A tryptophan sits directly before the first active-site cysteine of thioredoxin, where its broad indole ring offers a surface for a partner to lie against. The target here is a thioredoxin from Bacteroidales, and the binder is a nanobody. All structures and outcomes below are computed predictions that have not been tested experimentally.

Target sequence: MENLTDIIKGSQLTLVDFYATWCGPCKMMHPVLEQLKKELGDSIRVIKVDIDKNESTAMQMRIQSVPTLMLFQSGEMKWRQSGAMSLADLKATIAKYQ

Starting nanobody: QVQLVESGGALVQPGGSLRLSCAASGFTSGILAERWYRQAPGKEREWVAGIIVSTGATSYEDSVEGRFTISRDDARNTVYLQMNSLKPEDTAVYYCAAFLLLDPRPPRLYWGQGTQVTVSS

Backbone model:
């Protein structure tokens, strides 16, 4: 995977999903994120980060629960939230930064 | 309430060994994943090792791989960090942390209070 710090520096809005394979609510987010990418296309980049394969990155980002969603643009975190989220709420949140 | 209690920290000479223990209590369903972190003076806390409880899969930070081994005793809900070939650079407060299931909350990370490891001649 590309270095996350390099990916988030781009001007493209990037949604990062920090997840774990043992996390039930994380599984609920998979179809939500697939549909989001389908609807928003190139206006959003969606990256999933497994916290058990990226432990140092998860520590750097201060991930305390899963799932945790973060929205980045031009190297700046614009928004974060812990817990699963509906597609409608996620779309409304992203619209604030488009 | 939820408690993670580390023990086993000590002063050791370079090349020595220690085993750290972390006993977890106060949860209802189980431990999902466990990790060891460390924080040296003047530095940020860093990840050291991790274990996924359901699979037993382990992982290590590069500088400790081959020297440190994470393991657990399921019957006692205790995770261990066996530290061999210790170096002065390993001097730090060591913290255990665990993702715990506290129904109905989503899994989240809980921390112990830390145990001091000092490696010096």
């Amino acid at each position: 995977m590309e270095n996350l710090t390099d990916i988030i520096k781009g001007s493209q809005l990037t949604l990062v999903d920090f997840y774990a394979t043992w996390c039930g609510p994380c599984k609920m987010m998979h179809p939500v994120l697939e549909q989001l990418k389908k609807e928003l296309g190139d206006s959003i980049r969606v990256i999933k980060v497994d916290i058990d394969k990226n432990e140092s990155t998860a520590m750097q980002m201060r991930i305390q629960s899963v799932p945790t969603l973060m929205l980045f643009q031009s190297g700046e975190m614009k928004w974060r939230q812990s817990g699963a989220m509906s597609l409608a709420d996620l779309k409304a949140t992203i619209a604030k930064y488009q | 309430q939820v408690q993670l209690v580390e023990s086993g920290g000590a002063l050791v000479q370079p090349g020595g060994s220690l085993r750290l223990s972390c006993a977890a209590s106060g949860f209802t369903s189980g431990i999902l994943a466990e990790r060891w972190y460390r924080q040296a003076p003047g530095k940020e806390r860093e990840w050291v090792a991790g274990i996924i409880v359901s699979t037993g899969a382990t992982s290590y930070e590069d500088s400790v791989e081959g020297r440190f081994t994470i393991s657990r005793d399921d019957a006692r809900n205790t995770v261990y960090l066996q530290m061999n070939s210790l170096k002065p650079e390993d001097t730090a407060v060591y913290y255990c942390a665990a993702f715990l299931l506290l129904d109905p909350r989503p899994p989240r990370l809980y921390w112990g209070q830390g145990t001091q490891v000092t490696v010096s001649s």

Residues are numbered sequentially along each chain, not by an antibody scheme. In the starting model, all three of the nanobody's CDR loops meet the target's tryptophan, Trp22. CDR3 also forms backbone hydrogen bonds with target Gln64 and Val66, while framework residues rest against target Glu55 and Met59 on a helix.

## Design 1: L32K and I52T

Leu32 in CDR1, which touches target Trp22, becomes lysine, and Ile52 in CDR2, which touches target Trp22 and Asp52, becomes threonine. The pair scores below the starting design. Lys32 still reaches the tryptophan, but Thr52 only grazes its partners, and the binder's Ala33 loses contact with the ring. Thinner hydrophobic cover may be the cause, though neither substitution can be blamed alone.

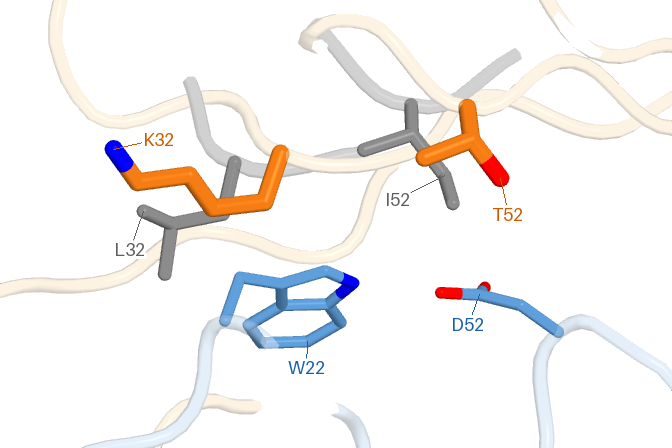
L32K and I52T near target Trp22 and Asp52, with old side chains in gray, new ones in orange and target residues in blue. Throughout, dashed lines are the polar contacts of just the one model drawn; only those that persist from model to model count as bonds in the text.

## Design 2: P106K

Lysine replaces Pro106, a CDR3 residue that just brushes target Val66. The score is about level with the start, which remains the best design so far. Lys106 lies against target Ser82 and Gly83, while the binder's Arg35 loses its packing with target Glu55. The gain and loss may offset each other.

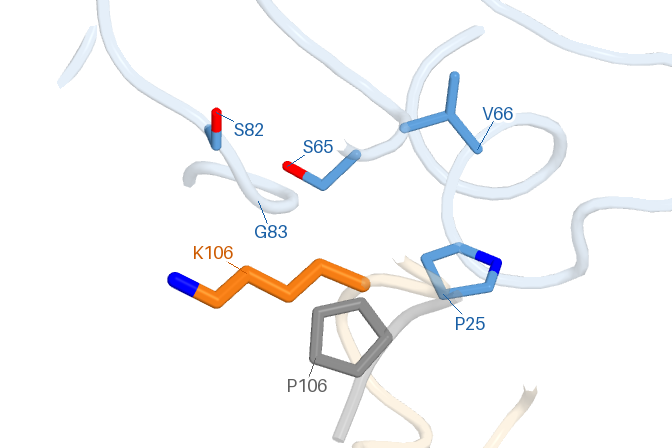
P106K with target Pro25, Ser65, Val66, Ser82 and Gly83.

## Design 3: L32R

The binder's Leu32, resting on target Trp22, changes to arginine. This design scores far below the start, and the model cannot place the nanobody reliably. A long, charged side chain is probably a poor substitute for compact hydrocarbon beside the indole.

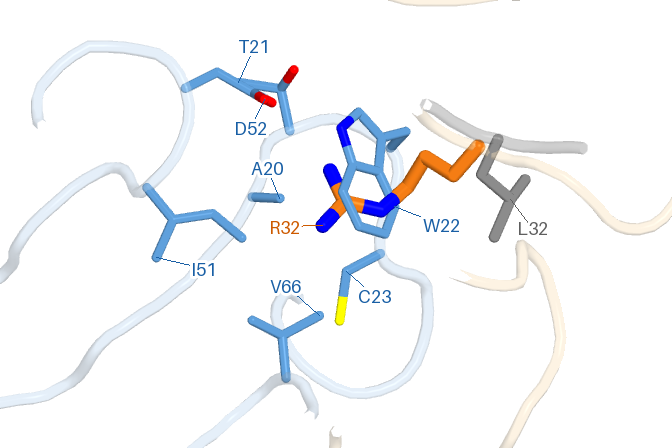
L32R laid onto the earlier design's pose, near target Trp22, Cys23, Ile51 and Asp52.

## Design 4: R108Q

Arg108 in CDR3, which leans on target Ser65, becomes glutamine. The result scores above the start and becomes the best design so far, so R108Q is carried forward. Gln108 makes only faint contact with target Gln64 and Ser65, but the binder's neighboring Pro107 now reaches target Cys23. A shorter, neutral side chain may let the loop settle closer to the active site.

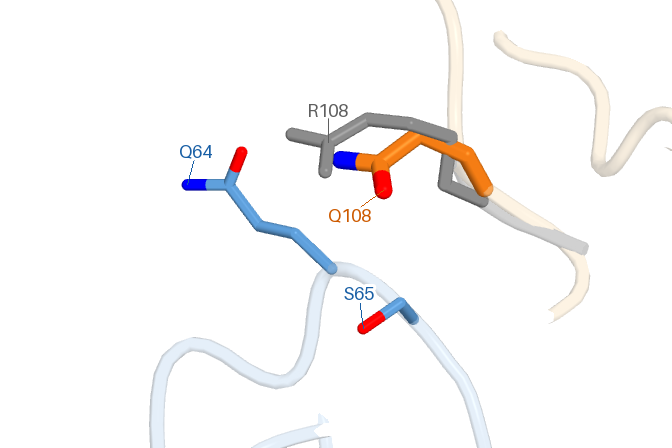
R108Q beside target Gln64 and Ser65.

## Design 5: R35W and P107R

Tryptophan replaces Arg35 in CDR1, which hydrogen-bonds to the backbone of target Ile51 and forms a salt bridge with target Asp52. Arginine replaces the binder's Pro107, which nestles among target Trp22, Cys23, Pro25 and Val66 and shares a backbone hydrogen bond with that valine. Together they score far below design 4, with no dependable pose. Tryptophan cannot form the salt bridge, and arginine brings charge to a nonpolar patch, so either could be responsible.

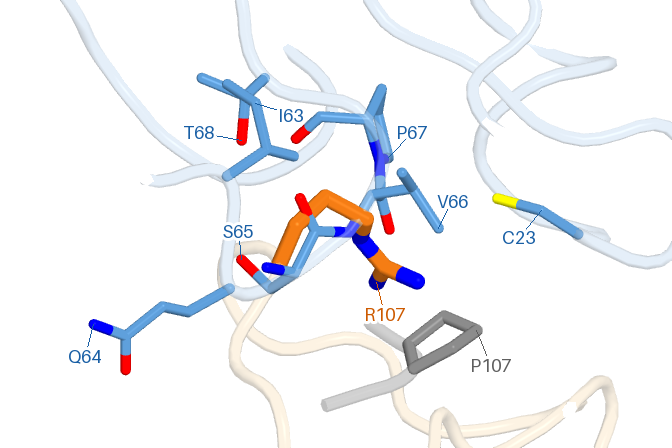
P107R laid onto the earlier design's pose, with target Cys23 and the stretch from Ile63 to Thr68.

## Design 6: L101S and L109R

In CDR3, Leu101, which has no consistent target contact, becomes serine. Leu109, which lies against target Gln64 and pairs with its backbone, becomes arginine. The score falls far below that of design 4, and the nanobody's placement is uncertain. Disturbing the backbone pairing is one plausible cause, but Leu101 could also help shape the loop.

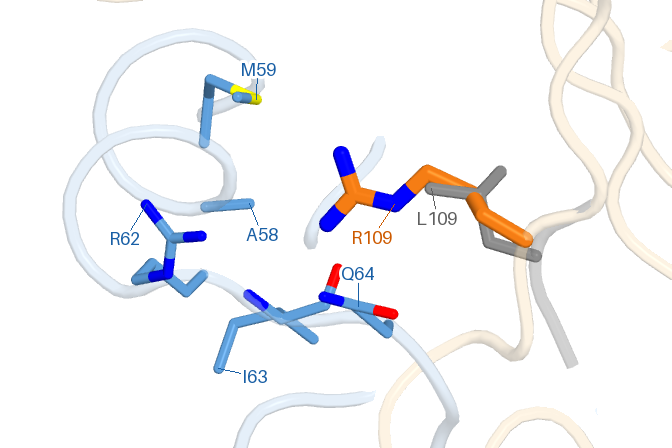
L109R laid onto the earlier design's pose, near target Met59, Arg62, Ile63 and Gln64.

## Design 7: I52L and L109F

The binder's Ile52, against target Trp22 and Asp52, becomes leucine, and its Leu109, paired with target Gln64, becomes phenylalanine. This combination scores far below design 4 and yields no trustworthy pose. Both substitutions preserve hydrophobicity, which suggests that size or branching matters at one or both positions.

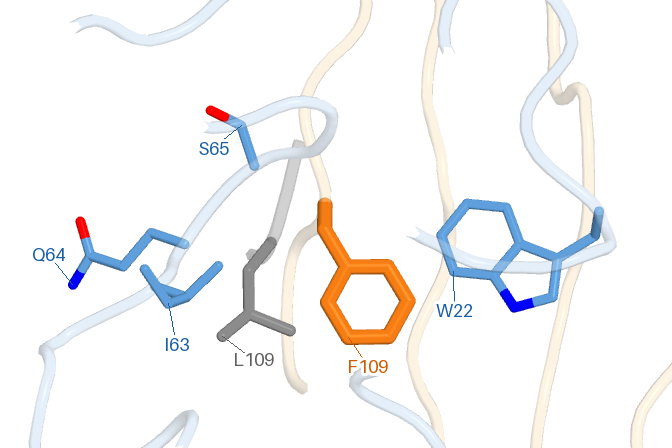
L109F with target Trp22, Ile63, Gln64 and Ser65.

## Design 8: L32R

Arginine again replaces the binder's Leu32 next to target Trp22, now with R108Q present. It scores below design 4. This time Arg32 is modelled against the tryptophan, so merely touching the ring seems insufficient. Every design with a positive charge here loses ground, consistent with a preference for a nonpolar side chain.

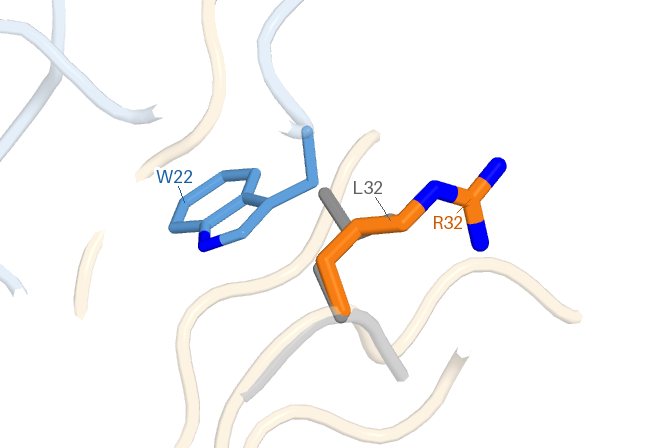
L32R beside target Trp22.

## Design 9: Q108P

The binder's Gln108, in light contact with target Gln64 and Ser65, changes to proline. The design scores far below design 4, and no pose can be assigned with confidence. Both flanking binder residues make backbone hydrogen bonds to the target. Proline restricts backbone rotation and lacks an amide hydrogen, so it probably distorts this paired segment.

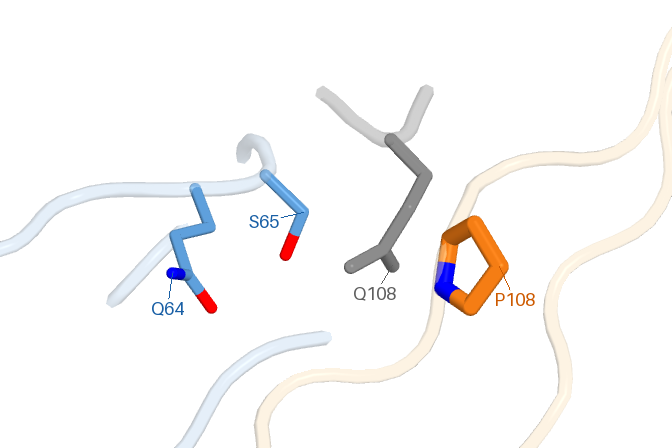
Q108P next to target Gln64 and Ser65.

## Design 10: L102V and P106K

Within CDR3, valine replaces Leu102, which has no regular partner on the target, and lysine replaces Pro106, which in design 4 touches target Gly83. Scoring above design 4, this becomes the best design so far, and both substitutions join R108Q. Lys106 extends along target Ser65, Ser82 and Gly83, and framework Trp111 gains a hydrogen bond to target Gln64. Val102 still has no lasting contact. P106K alone made little difference in the starting design, so the gain could reflect L102V, the presence of Gln108, or the combination.

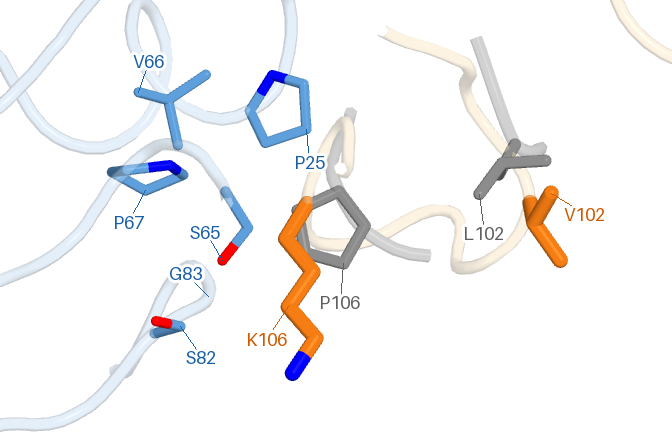
L102V and P106K, with target Ser65, Val66, Ser82 and Gly83.

## Design 11: P107V

Valine takes the place of the binder's Pro107, which contacts target Trp22, Cys23, Pro25 and Val66. It scores above design 10 and is kept in the new best design so far. Val107 no longer packs against target Val66, but retains the backbone hydrogen bond to it and the rest of the packing. The binder's Leu101 now meets target Pro25, and its Gln108 trades contact with target Ser65 for a hydrogen bond to the backbone of target Gln64. Removing the proline ring may free the loop to fit more closely.

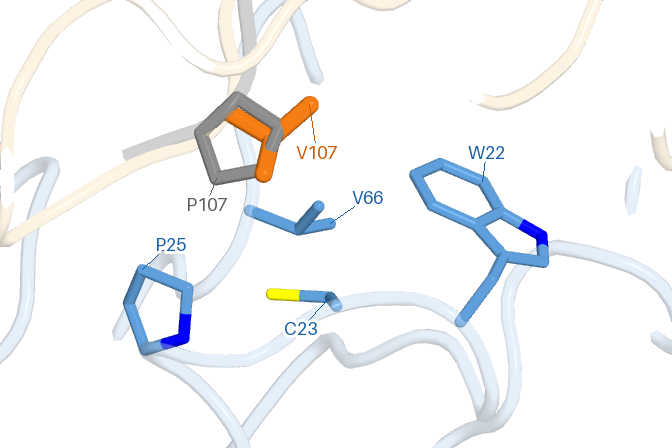
P107V among target Trp22, Cys23, Pro25 and Val66.

## Design 12: I52H

The binder's Ile52, now packed only against target Trp22, becomes histidine. The score roughly matches that of design 11, and isoleucine stays. His52 keeps the packing and adds hydrogen bonds to target Trp22 and Asp52. These may only repay the cost of stripping water from a polar ring.

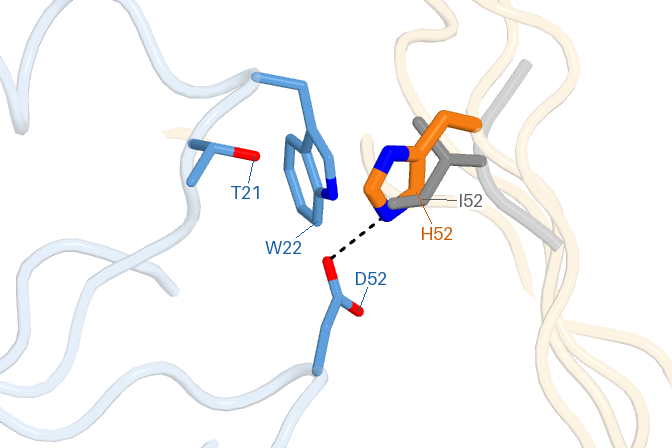
I52H near target Thr21, Trp22 and Asp52.

## Design 13: I52Y

The same isoleucine beside target Trp22 changes to tyrosine. This design scores below design 11. Tyr52 contacts target Trp22 and Asp52 and hydrogen-bonds to the aspartate, but the binder's Arg35 loses its bond to the backbone of target Ile51. A ring larger than histidine's may crowd that arginine.

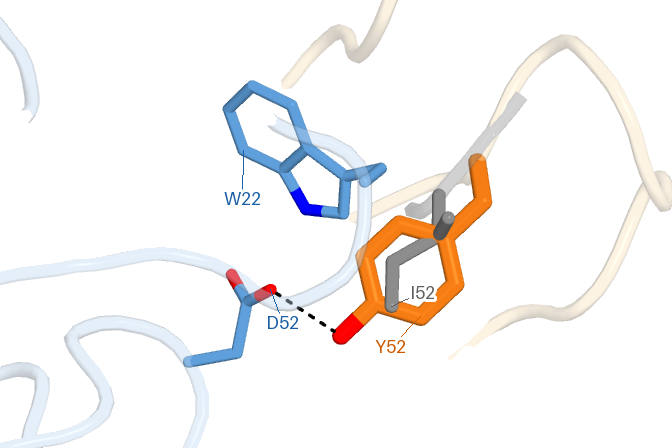
I52Y with target Trp22 and Asp52.

## Design 14: V107A

The binder's Val107, which touches target Trp22, Cys23 and Pro25, is trimmed to alanine. The design scores on a par with design 11, so valine is retained. Ala107 loses that packing but keeps the backbone hydrogen bond to target Val66. The binder's Phe99, Arg105 and Lys106 gain interactions with target Ser65, Gly83 and Ser82, respectively, which may compensate. Alanine's showing suggests that P107V owes more to removing proline than to valine's bulk.

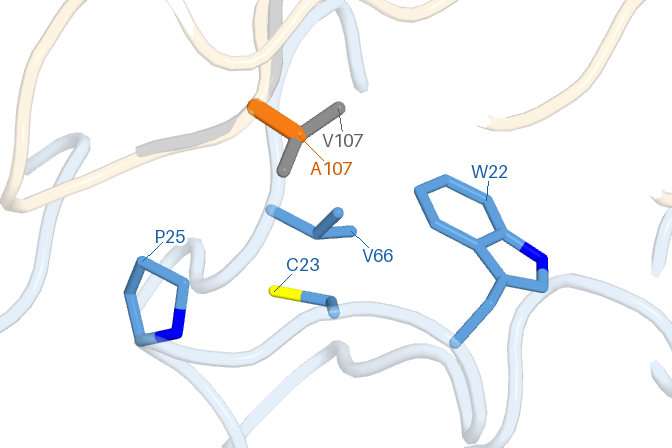
V107A with target Trp22, Cys23, Pro25 and Val66.

## Design 15: D103L

Asp103 in CDR3, which only skims target Pro25, becomes leucine. The score is essentially unchanged from design 11, and the substitution is not kept. Leu103 finds no stable contact, so the added hydrophobic surface probably has nothing to bury itself against.

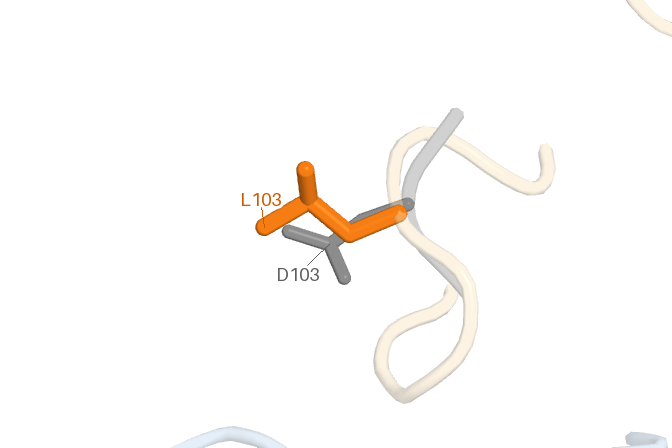
D103L, with no target residue close enough to be drawn.

## Design 16: R35Y

Tyrosine replaces the binder's Arg35, the partner of target Asp52 and of the target's backbone at Ile51. The outcome is a score far below design 11. The nanobody shifts, Tyr35 lands against target Gln60, and the binder's Val107 leaves target Cys23. Arginine's charge and hydrogen bonding appear to fix the nanobody's orientation, an interpretation that also fits design 5.

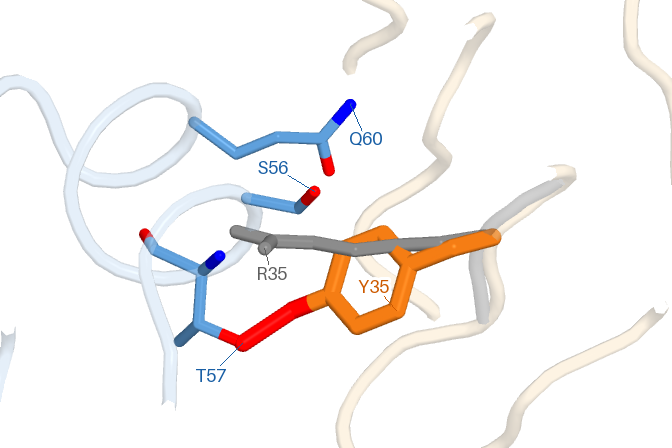
R35Y with the old binder laid onto the new pose, near target Ser56, Thr57 and Gln60.

## Design 17: F99E

Phe99 in CDR3, which lies against target Trp22 and Ile51, becomes glutamate. This scores far below design 11. Glu99 still touches the tryptophan but not the isoleucine, and the binder's Arg35 and Trp111 lose their hydrogen bonds to target Ile51 and Gln64, respectively. Burying a carboxylate among nonpolar groups is likely costly and seems to unsettle other parts of the interface.

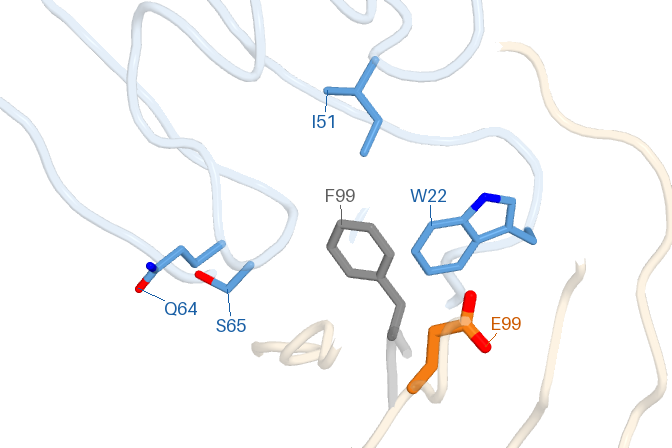
F99E with target Trp22, Ile51, Gln64 and Ser65.

## Design 18: D103Y

The binder's Asp103, at the fringe of target Pro25, changes to tyrosine. It scores about even with design 11, which stays the best design so far. Tyr103 has no persistent target contact. Elsewhere, the binder's Arg35 gains a salt bridge to target Glu55 and its Arg105 a hydrogen bond to the backbone of target Ala84, while its Lys106 leaves target Ser82. As with leucine, the position seems too peripheral to matter much.

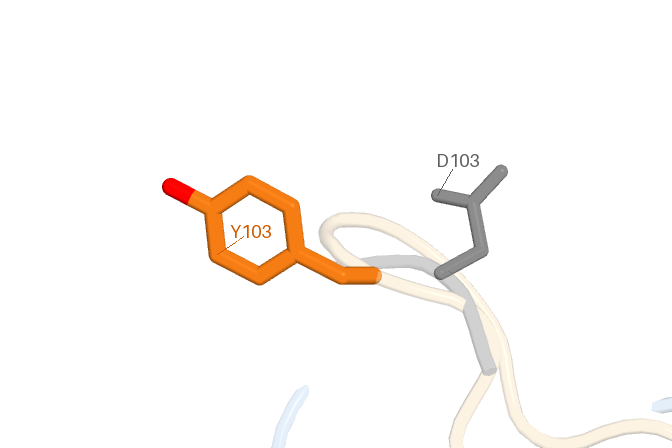
D103Y, with no target residue near enough to be shown.

## What this target wants from a binder

The best design overall is design 11, which carries L102V, P106K, P107V and R108Q. It scores far above the start, and its interface is predicted with confidence.

Final nanobody: QVQLVESGGALVQPGGSLRLSCAASGFTSGILAERWYRQAPGKEREWVAGIIVSTGATSYEDSVEGRFTISRDDARNTVYLQMNSLKPEDTAVYYCAAFLLVDPRKVQLYWGQGTQVTVSS

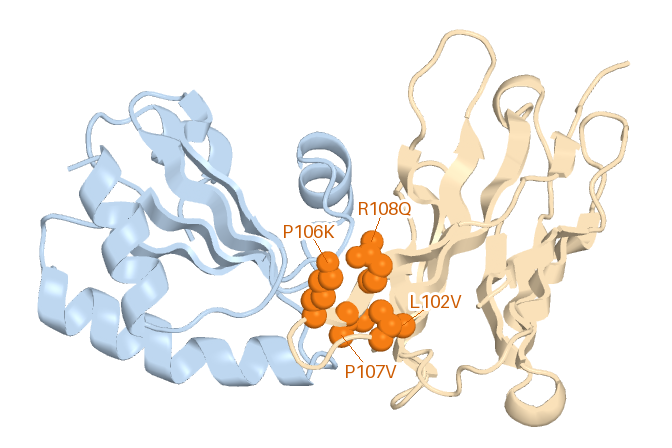
The final complex, with the target in pale blue, the binder in pale orange and side chains that differ from the start as orange spheres.

The predictions favor a largely nonpolar collar around target Trp22, built from the binder's Leu32, Ala33, Ile52 and Phe99. Charged replacements fare poorly at 32 and 99, while position 52 tolerates histidine better than the larger tyrosine. Beside this collar, the binder's Arg35 is favored for engaging target Asp52 and the backbone of target Ile51, and designs with an aromatic residue in its place score far lower.

The predictions also favor a CDR3 whose backbone pairs with target Val66 and Gln64 through binder positions 107 and 109. Valine or alanine suits 107, and glutamine suits 108, with proline best avoided at both. Leucine is the safest choice at 109, although its replacements appear only alongside other substitutions. The binder's Lys106 and Val102 are favored as a pair, and its position 103 accepts quite different side chains with little predicted effect.